# Fitting a nanobody to a DinB family protein

How can one small binding face satisfy both exposed hydrophobic side chains and the charged groups around them? That is the problem at this site on a DinB family protein from Micrococcales, where helices offer methionine, tryptophan and valine beside more polar loops. All structures and binding outcomes here come from computation rather than experiment.

Target sequence: MKSTYAGSVNEHTSPSPEPSGQGPAGADPAADISSVPPETKDWTAVLGRGCRQCGFEPGFDVETVGWRIRMSLPVWQEVLARPRLSQRPDGNTWSTLEYAAHVSELHQVFRERLALMLDQDDPEFPDWDQDAAAIEQEYNRQDPAEVARQLRAEGEKTAAAWDAVQGEQWERTGRRGDGKVFTVRSLAEYFAHDLMHHRVYDVKA

Starting nanobody: QVQLVESGGGLVQVGGSLRLSCVVSGSIFDRAFIGWYRQAPGKRREMVADINPFDLTPYAGSVKGRFTISRDNAKKTSYLQMNNVKPEDTGVYYCRLIYGGAYWGQGTQVTVSS

Computed backbone of the complex, before any changes:
């Protein structure tokens, strides 16, 4: 999970180029795509405890994850209509556009993790380097309209996948590369927090 | 400063109805998610209903079909209509606003009597 954090000492500075400042503009080929510091916080700590930064409540009802996704999707369309989408707040923090592209990929990644846990006994998830993905796919230079369309489409697929989880499927397990064990239930809580945190805390919506 | 004030709680008989109100001060109401939560004695606070800025309104399974959440942007007020109430609906009902952060009201007591 990637989130804004303070106090990191980083030699990178904000790149010089600003977005043109146009309203619902297309891609900005001059937008800063340099690396930002990787996330070091273990966000599994919010499971069962909630998150004071974004307001995620303890005792998350996993059967709600599908409609929580659906409630968020039109809000991301509004977020992606904001001005200066590719302007990073500082050299350590992604832009709004980068967070939106990241959320679109989160839907894909967690849908794939869910599918593995439903298909296999206690699978290990493939590695996903979210910082490398942002650089390689040049999140900050993507077309905001295309990001908006993709995020909605991926979110709808992922919501449908979670809606289909029934009964004992909620207790099937899987493992992250660092050895952390999830059930389908705890993966749903982790994912729901990740989505909410990016919307509420990282892009202030 | 955002403040939320709930009202409309009280005593209601099983099978009866109550309407809760949450008045929000501040300019962010129209863009916010508004949720209703409840806390029964000895239990964790739980989500009852939510409404986003586009009037999508998911409900907890235990209240679906009985409760209705709505919002009135002109009055900066959310309502929770509680119909066919049950003893398990007893608790303190809280309004929550989410936009760039989380804000809570003080709560209003609902007591369902037989």
């Amino acid at each position: 999970m990637k989130s804004t954090y303070a106090g990191s000492v980083n030699e990178h500075t904000s790149p010089s180029p600003e977005p043109s400042g146009q309203g619902p503009a297309g891609a900005d080929p001059a937008a800063d795509i340099s690396s930002v510091p990787p996330e070091t916080k273990d966000w599994t700590a919010v499971l069962g405890r909630g998150c004071r930064q974004c307001g995620f409540e303890p005792g998350f009802d996993v059967e709600t994850v599908g409609w929580r996704i659906r409630m968020s999707l039109p809000v991301w369309q509004e977020v992606l209509a904001r001005p200066r989408l590719s302007q990073r707040p500082d050299g350590n923090t992604w832009s709004t556009l980068e967070y939106a592209a990241h959320v679109s990929e989160l839907h894909q990644v967690f849908r794939e993790r869910l599918a593995l846990m439903l298909d296999q006994d206690d699978p290990e998830f493939p590695d996903w380097d979210q910082d490398a993905a942002a650089i390689e796919q040049e999140y900050n230079r993507q077309d905001p309209a295309e990001v908006a369309r993709q995020l909605r489409a991926e979110g709808e697929k992922t919501a449908a996948a979670w809606d289909a989880v029934q009964g004992e499927q909620w207790e099937r397990t899987g493992r992250r590369g660092d050895g952390k064990v999830f059930t389908v239930r705890s993966l749903a809580e982790y994912f729901a927090h990740d989505l909410m945190h990016h919307r509420v805390y990282d892009v202030k919506a | 400063q955002v403040q939320l004030v709930e009202s409309g709680g009280g005593l209601v008989q099983v099978g009866g109805s109550l309407r809760l109100s949450c008045v929000v001060s501040g300019s962010i109401f129209d863009r916010a998610f508004i949720g209703w939560y409840r806390q029964a004695p000895g239990k964790r606070r739980e989500m009852v209903a939510d409404i986003n800025p586009f009037d999508l309104t998911p409900y907890a399974g235990s209240v679906k079909g009985r409760f209705t959440i709505s919002r009135d942007n002109a009055k900066k007020t959310s309502y929770l209509q509680m119909n066919n109430v049950k003893p398990e609906d007893t608790g303190v009902y809280y309004c929550r606003l989410i936009y760039g952060g989380a804000y809570w009201g003080q709560g209003t007591q609902v007591t369902v009597s037989s």

Numbering runs sequentially along each chain, without an antibody scheme. Each mutant is made from, and compared with, the working design, the best one so far. Replacements are always in the nanobody, and the residues they touch belong to the target.

At the start, the nanobody's CDR1 and CDR2 loops cover the helix bearing target Met71, while CDR3 reaches target Val200 and the terminal Ala205. Framework Arg45 forms a salt bridge with target Glu57.

## F54N and Y59W

In CDR2, Phe54 rests on Pro74 and Val75, and Tyr59 grazes Trp67. Should this pair of replacements be avoided?

Yes, predicted binding drops sharply. The nanobody adopts a different pose, with Asn54 touching Thr44 and hydrogen bonding to the Val181 backbone, and Trp59 against Arg49. Losing the phenyl ring may undo a hydrophobic anchor, though either replacement could be responsible.

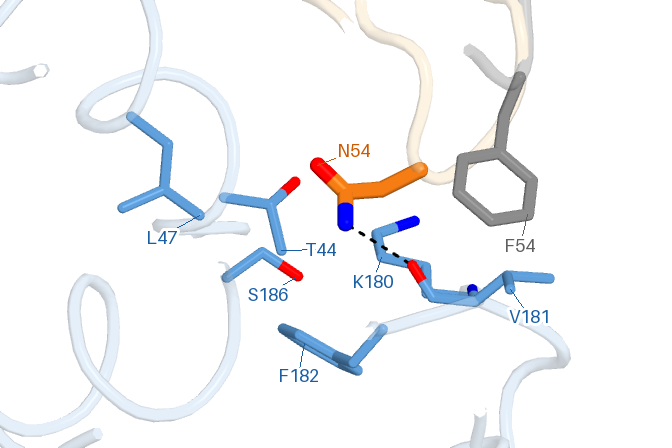
F54N near target Thr44, Lys180 and Val181, with the old binder laid onto the new pose; close-ups show the old side chain gray, the new one orange and target residues blue. In every panel, a dashed line is a polar contact in that particular model; the text goes by what most predictions agree on, which may be fewer bonds.

## L56W and Y99W

Leu56 in CDR2 touches Met71, and Tyr99 in CDR3 lies against Ala205. Does the nanobody attach better with tryptophan at both?

No, it is predicted to attach far less well. Trp56 reaches Arg70 and Met71, but Trp99 only brushes Ala205. The pose shifts, breaking the Arg45 salt bridge and the backbone hydrogen bond from nanobody Gly100 to Ala205. One or both rings may be too bulky.

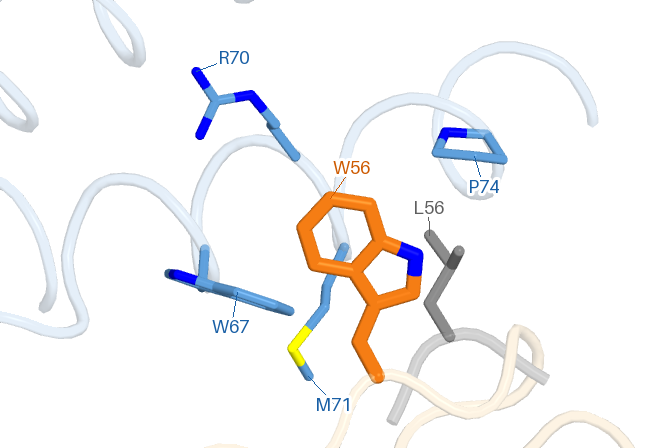
L56W beside target Trp67, Arg70, Met71 and Pro74.

## D50G and G101P

Asp50 in CDR2 contacts Met71, while Gly101 in CDR3 skims Val200. Judge this mutant: does binding drop?

Yes, it falls steeply in the model, and no reliable pose emerges. Glycine may remove support beneath CDR2, or proline may force CDR3 out of shape.

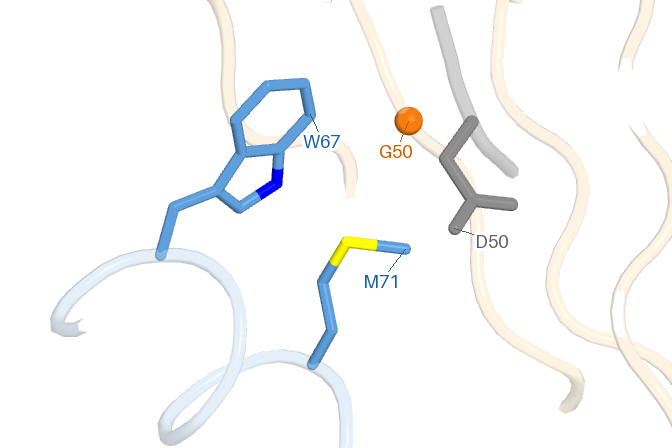
D50G beside target Trp67 and Met71.

## G100I

Gly100 in CDR3 makes a backbone-to-backbone hydrogen bond with Ala205. Should isoleucine be avoided here?

Yes, expected binding is much weaker, with no dependable pose. Glycine probably allows a close approach or a backbone turn that a branched side chain prevents.

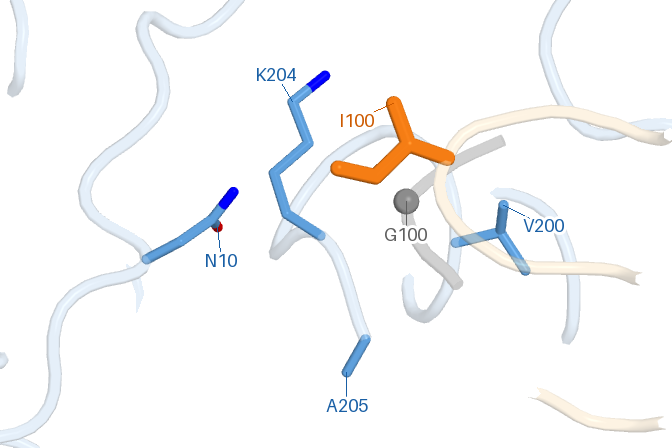
G100I near target Val200, Lys204 and Ala205.

## F54E and G100R

Phe54 covers Pro74 and Val75, and Gly100 bonds to Ala205. Does the nanobody attach better with charges at these positions?

No, predicted attachment is far poorer, and the pose is uncertain. Glutamate would put charge on a nonpolar patch, and arginine could crowd the backbone bond, though their effects cannot be separated.

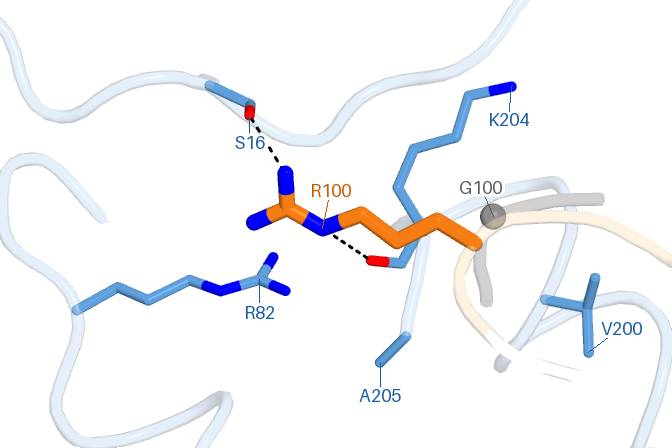
G100R near target Arg82, Lys204 and Ala205.

## Y99N and A102S

In CDR3, Tyr99 leans on Ala205, and Ala102 lightly touches Cys54 and Gly55. Judge this mutant: does binding drop?

Yes, computed binding drops heavily, leaving no trustworthy pose. Losing the broad tyrosine ring seems the likelier cause, but serine is not tested alone.

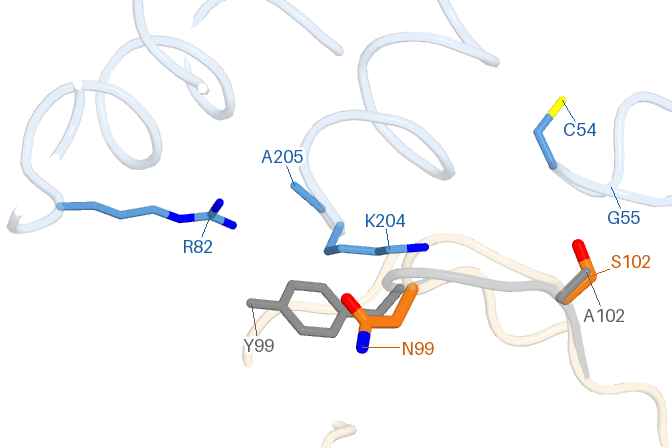
Y99N and A102S laid onto the earlier design's pose, near target Cys54, Gly55, Arg82 and Ala205.

## N52S and I98M

Asn52 in CDR2 touches Met71 and hydrogen bonds to its backbone. Ile98 in CDR3 sits against Met196 and Val200. Should these replacements be avoided?

Yes, together they greatly weaken predicted binding, and the nanobody cannot be placed with confidence. Serine may be too short for the hydrogen bond, or methionine too long for its niche.

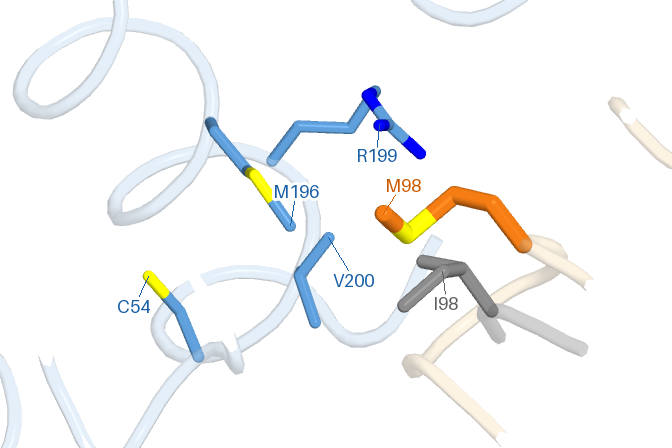
I98M among target Cys54, Met196, Arg199 and Val200.

## P53Y and Y99K

Pro53 in CDR2 just reaches Val75, and Tyr99 rests on Ala205. Does this mutant attach better?

No, it attaches much less well in the model. Tyr53 packs against and hydrogen bonds to Glu78, and the nanobody's Gly61 backbone bonds to target Asp61. However, Lys99 finds no steady partner and the Gly100 bond disappears. The new polar contacts apparently cannot make up for a loosened CDR3.

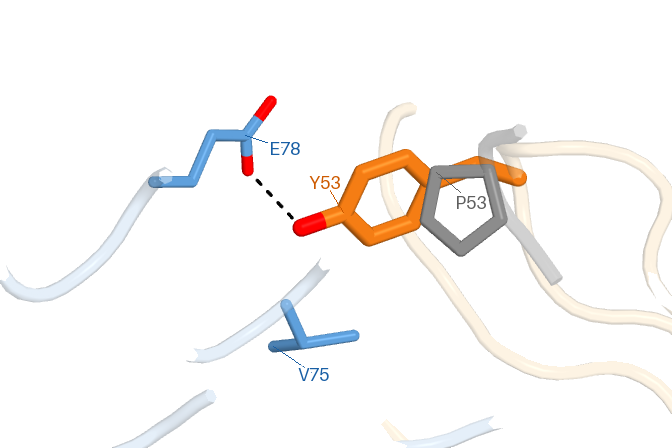
P53Y beside target Val75 and Glu78.

## Y59L and G101F

Tyr59 has only slight contact with Trp67, as does Gly101 with Val200. Judge this mutant: does binding drop?

Yes, the predicted loss is large, with no credible pose. Such faint contacts do not explain it; either residue may help shape its loop.

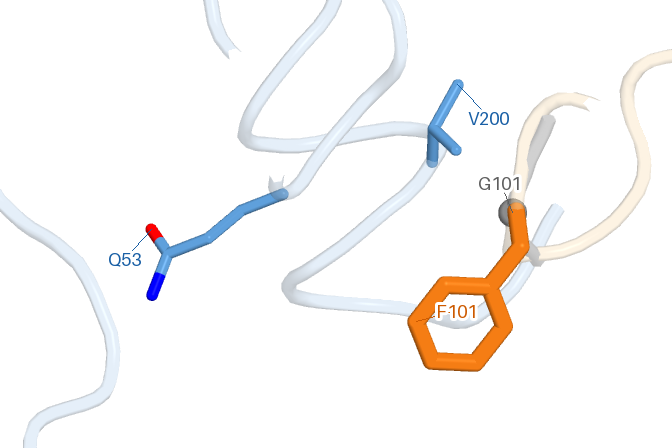
G101F laid onto the earlier design's pose, near target Gln53 and Val200.

## L56M

Leu56 lies on the helical Met71. Should methionine be avoided here?

No, it boosts predicted binding, and this mutant becomes the working design. Met56 keeps Met71 and adds Arg70. Tryptophan reached both too, so the benefit may come from a slender, flexible chain doing so without disturbing the pose.

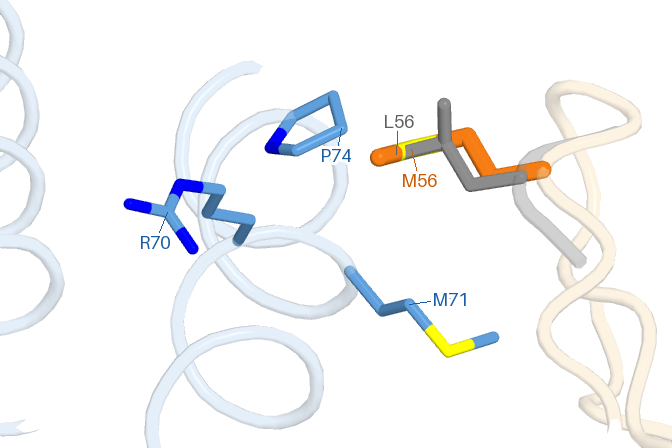
L56M beside target Arg70, Met71 and Pro74.

## D50V and Y99A

Asp50 meets Met71, and Tyr99 meets Ala205. Does the nanobody attach better with small nonpolar residues at both?

No, expected attachment is far weaker, and no pose is convincing. Alanine gives up the ring's packing surface, while valine removes a carboxylate that may support the nanobody's own structure.

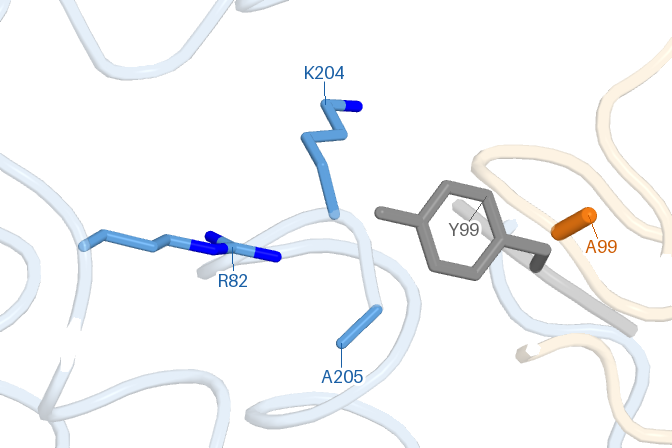
Y99A laid onto the earlier design's pose, near target Arg82, Lys204 and Ala205.

## I98W

Ile98 nestles against the helical Met196 and Val200. Judge the tryptophan mutant: does binding drop?

Yes, modelled binding plunges and the pose becomes unreliable. The niche suits hydrophobic groups but probably lacks room for an indole ring.

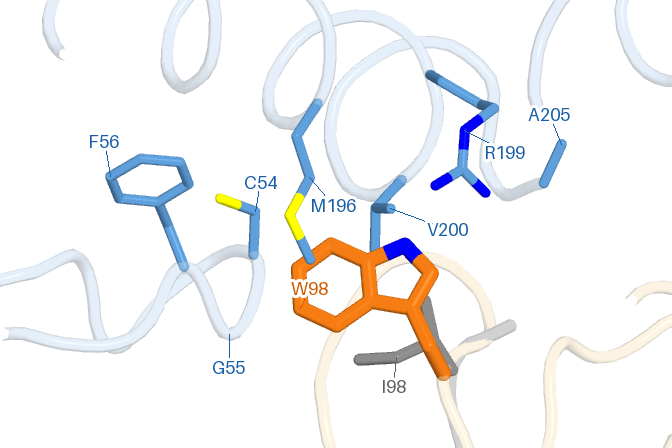
I98W laid onto the earlier design's pose, near target Cys54, Met196, Arg199 and Val200.

## A102N

Ala102 sits at the edge of the interface, brushing Cys54 and Gly55. Should asparagine be avoided?

Not necessarily; it is predicted to be about neutral, and the working design keeps alanine. Asn102 hydrogen bonds to the Cys54 backbone, perhaps only repaying the cost of shedding water.

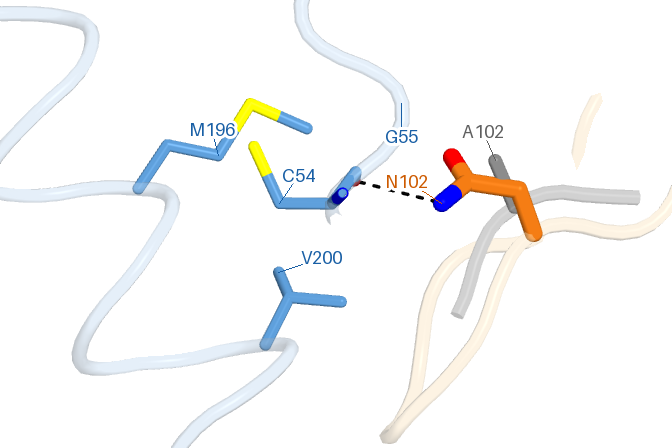
A102N near target Cys54, Gly55, Met196 and Val200.

## D50I

Asp50 places a charge next to the nonpolar Met71. Does the nanobody attach better with isoleucine?

No, computed attachment is much worse, with no secure pose. The contact alone does not explain this. Since the glycine and valine mutants also fared badly, albeit with second replacements, aspartate may have a structural role.

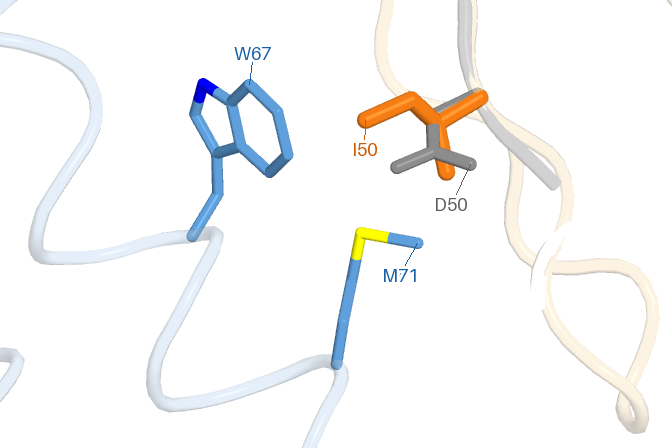
D50I laid onto the earlier design's pose, near target Trp67 and Met71.

## F33L and G101N

Phe33 in CDR1 spans Met71, Val75 and Arg199, while Gly101 grazes Val200. Judge this mutant: does binding drop?

Yes, it is predicted to drop a long way. Leu33 retains only Met71, Asn101 merely brushes Gln53 and Val200, and framework Arg44 loses contact with target Gly59. Leucine seems too small to bridge the two helices, although asparagine may share the blame.

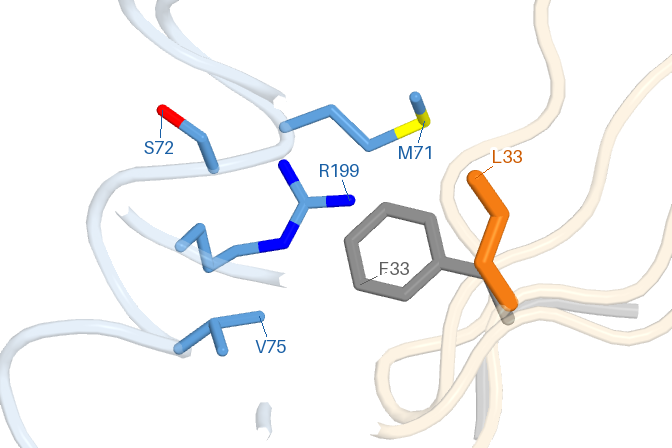
F33L among target Met71, Ser72, Val75 and Arg199.

## P58L and I98V

The nanobody's Pro58, in CDR2, touches Trp67 and Met71, and Ile98 touches Met196 and Val200. Should this pair be avoided?

No, predicted binding improves, and both replacements join Met56 in the working design. Leu58 extends the contact to Thr64 and Arg68, while Val98 keeps both partners. The nanobody's Thr57 backbone now hydrogen bonds to Trp67, and Tyr99 to Arg82, though Arg44 leaves Gly59 and Asp50 leaves Met71. Wider coverage of the helix is a plausible reason, but neither replacement is tested alone.

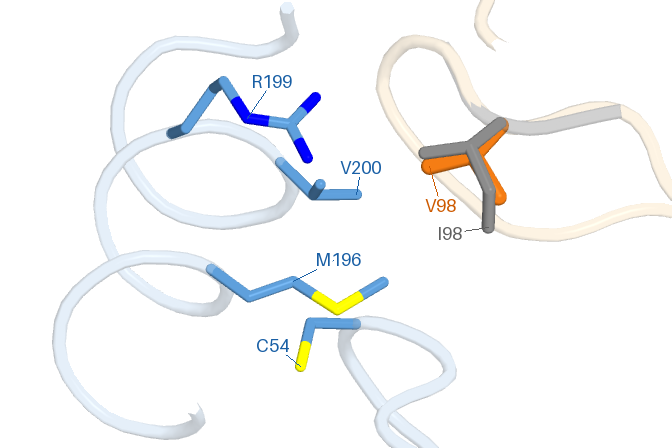
I98V among target Cys54, Met196, Arg199 and Val200.

## L58R and R96Y

Leu58 covers Thr64, Trp67, Arg68 and Met71, and Arg96 in CDR3 hydrogen bonds to the Gly55 backbone. Does this mutant attach better?

No, it is expected to attach far less well, and no clear pose is found. Arg58 would bring positive charge near target Arg68, and tyrosine may not reproduce the bond to Gly55.

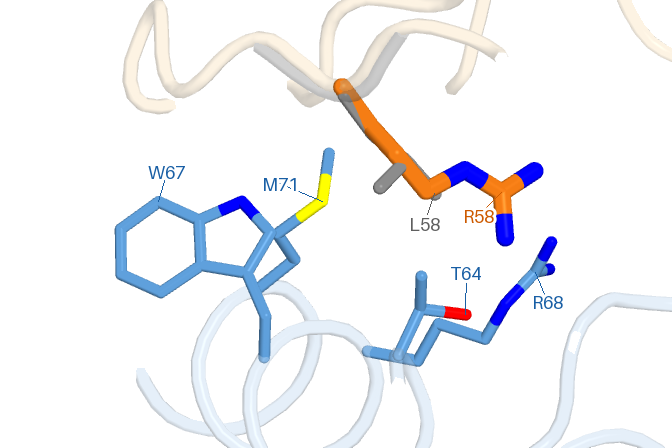
L58R laid onto the earlier design's pose, near target Thr64, Trp67, Arg68 and Met71.

## What this target wants

The best design carries L56M, P58L and I98V. It has a confidently modelled interface and is predicted to bind far better than the starting nanobody.

Final sequence: QVQLVESGGGLVQVGGSLRLSCVVSGSIFDRAFIGWYRQAPGKRREMVADINPFDMTLYAGSVKGRFTISRDNAKKTSYLQMNNVKPEDTGVYYCRLVYGGAYWGQGTQVTVSS

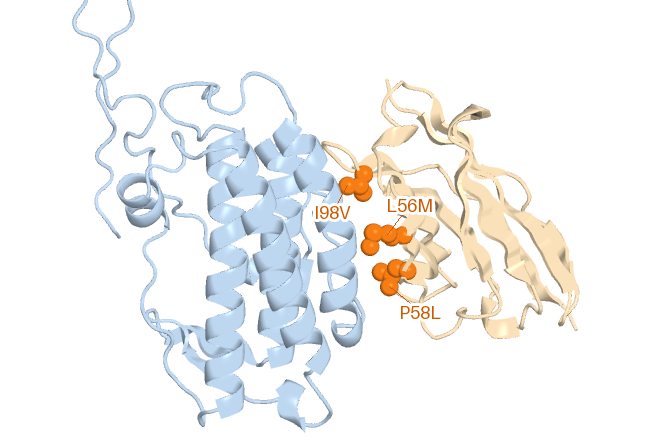
The final complex, with the target pale blue, the nanobody pale orange and side chains that differ from the start as orange spheres.

The predictions favor hydrophobic coverage of the target helix around Trp67, Met71 and Val75, supplied by aromatic Phe33 and Phe54, flexible Met56 and aliphatic Leu58. In CDR3 they favor a compact branched residue at 98 against target Met196 and Val200, tyrosine at 99, and glycine at 100 for the backbone bond to Ala205. The nanobody's polar anchors persist: Arg45 to Glu57, Asn52 to the Met71 backbone, and Arg96 to the Gly55 backbone.

The clearest things to avoid are bulk at nanobody positions 98 and 100 and a hydrophobic substitute for Asp50. Evidence from paired replacements also argues, less firmly, against charge at 54 or 58 and against replacing Tyr99 or Gly101. Position 102 tolerates asparagine, but its extra hydrogen bond brings no clear predicted gain.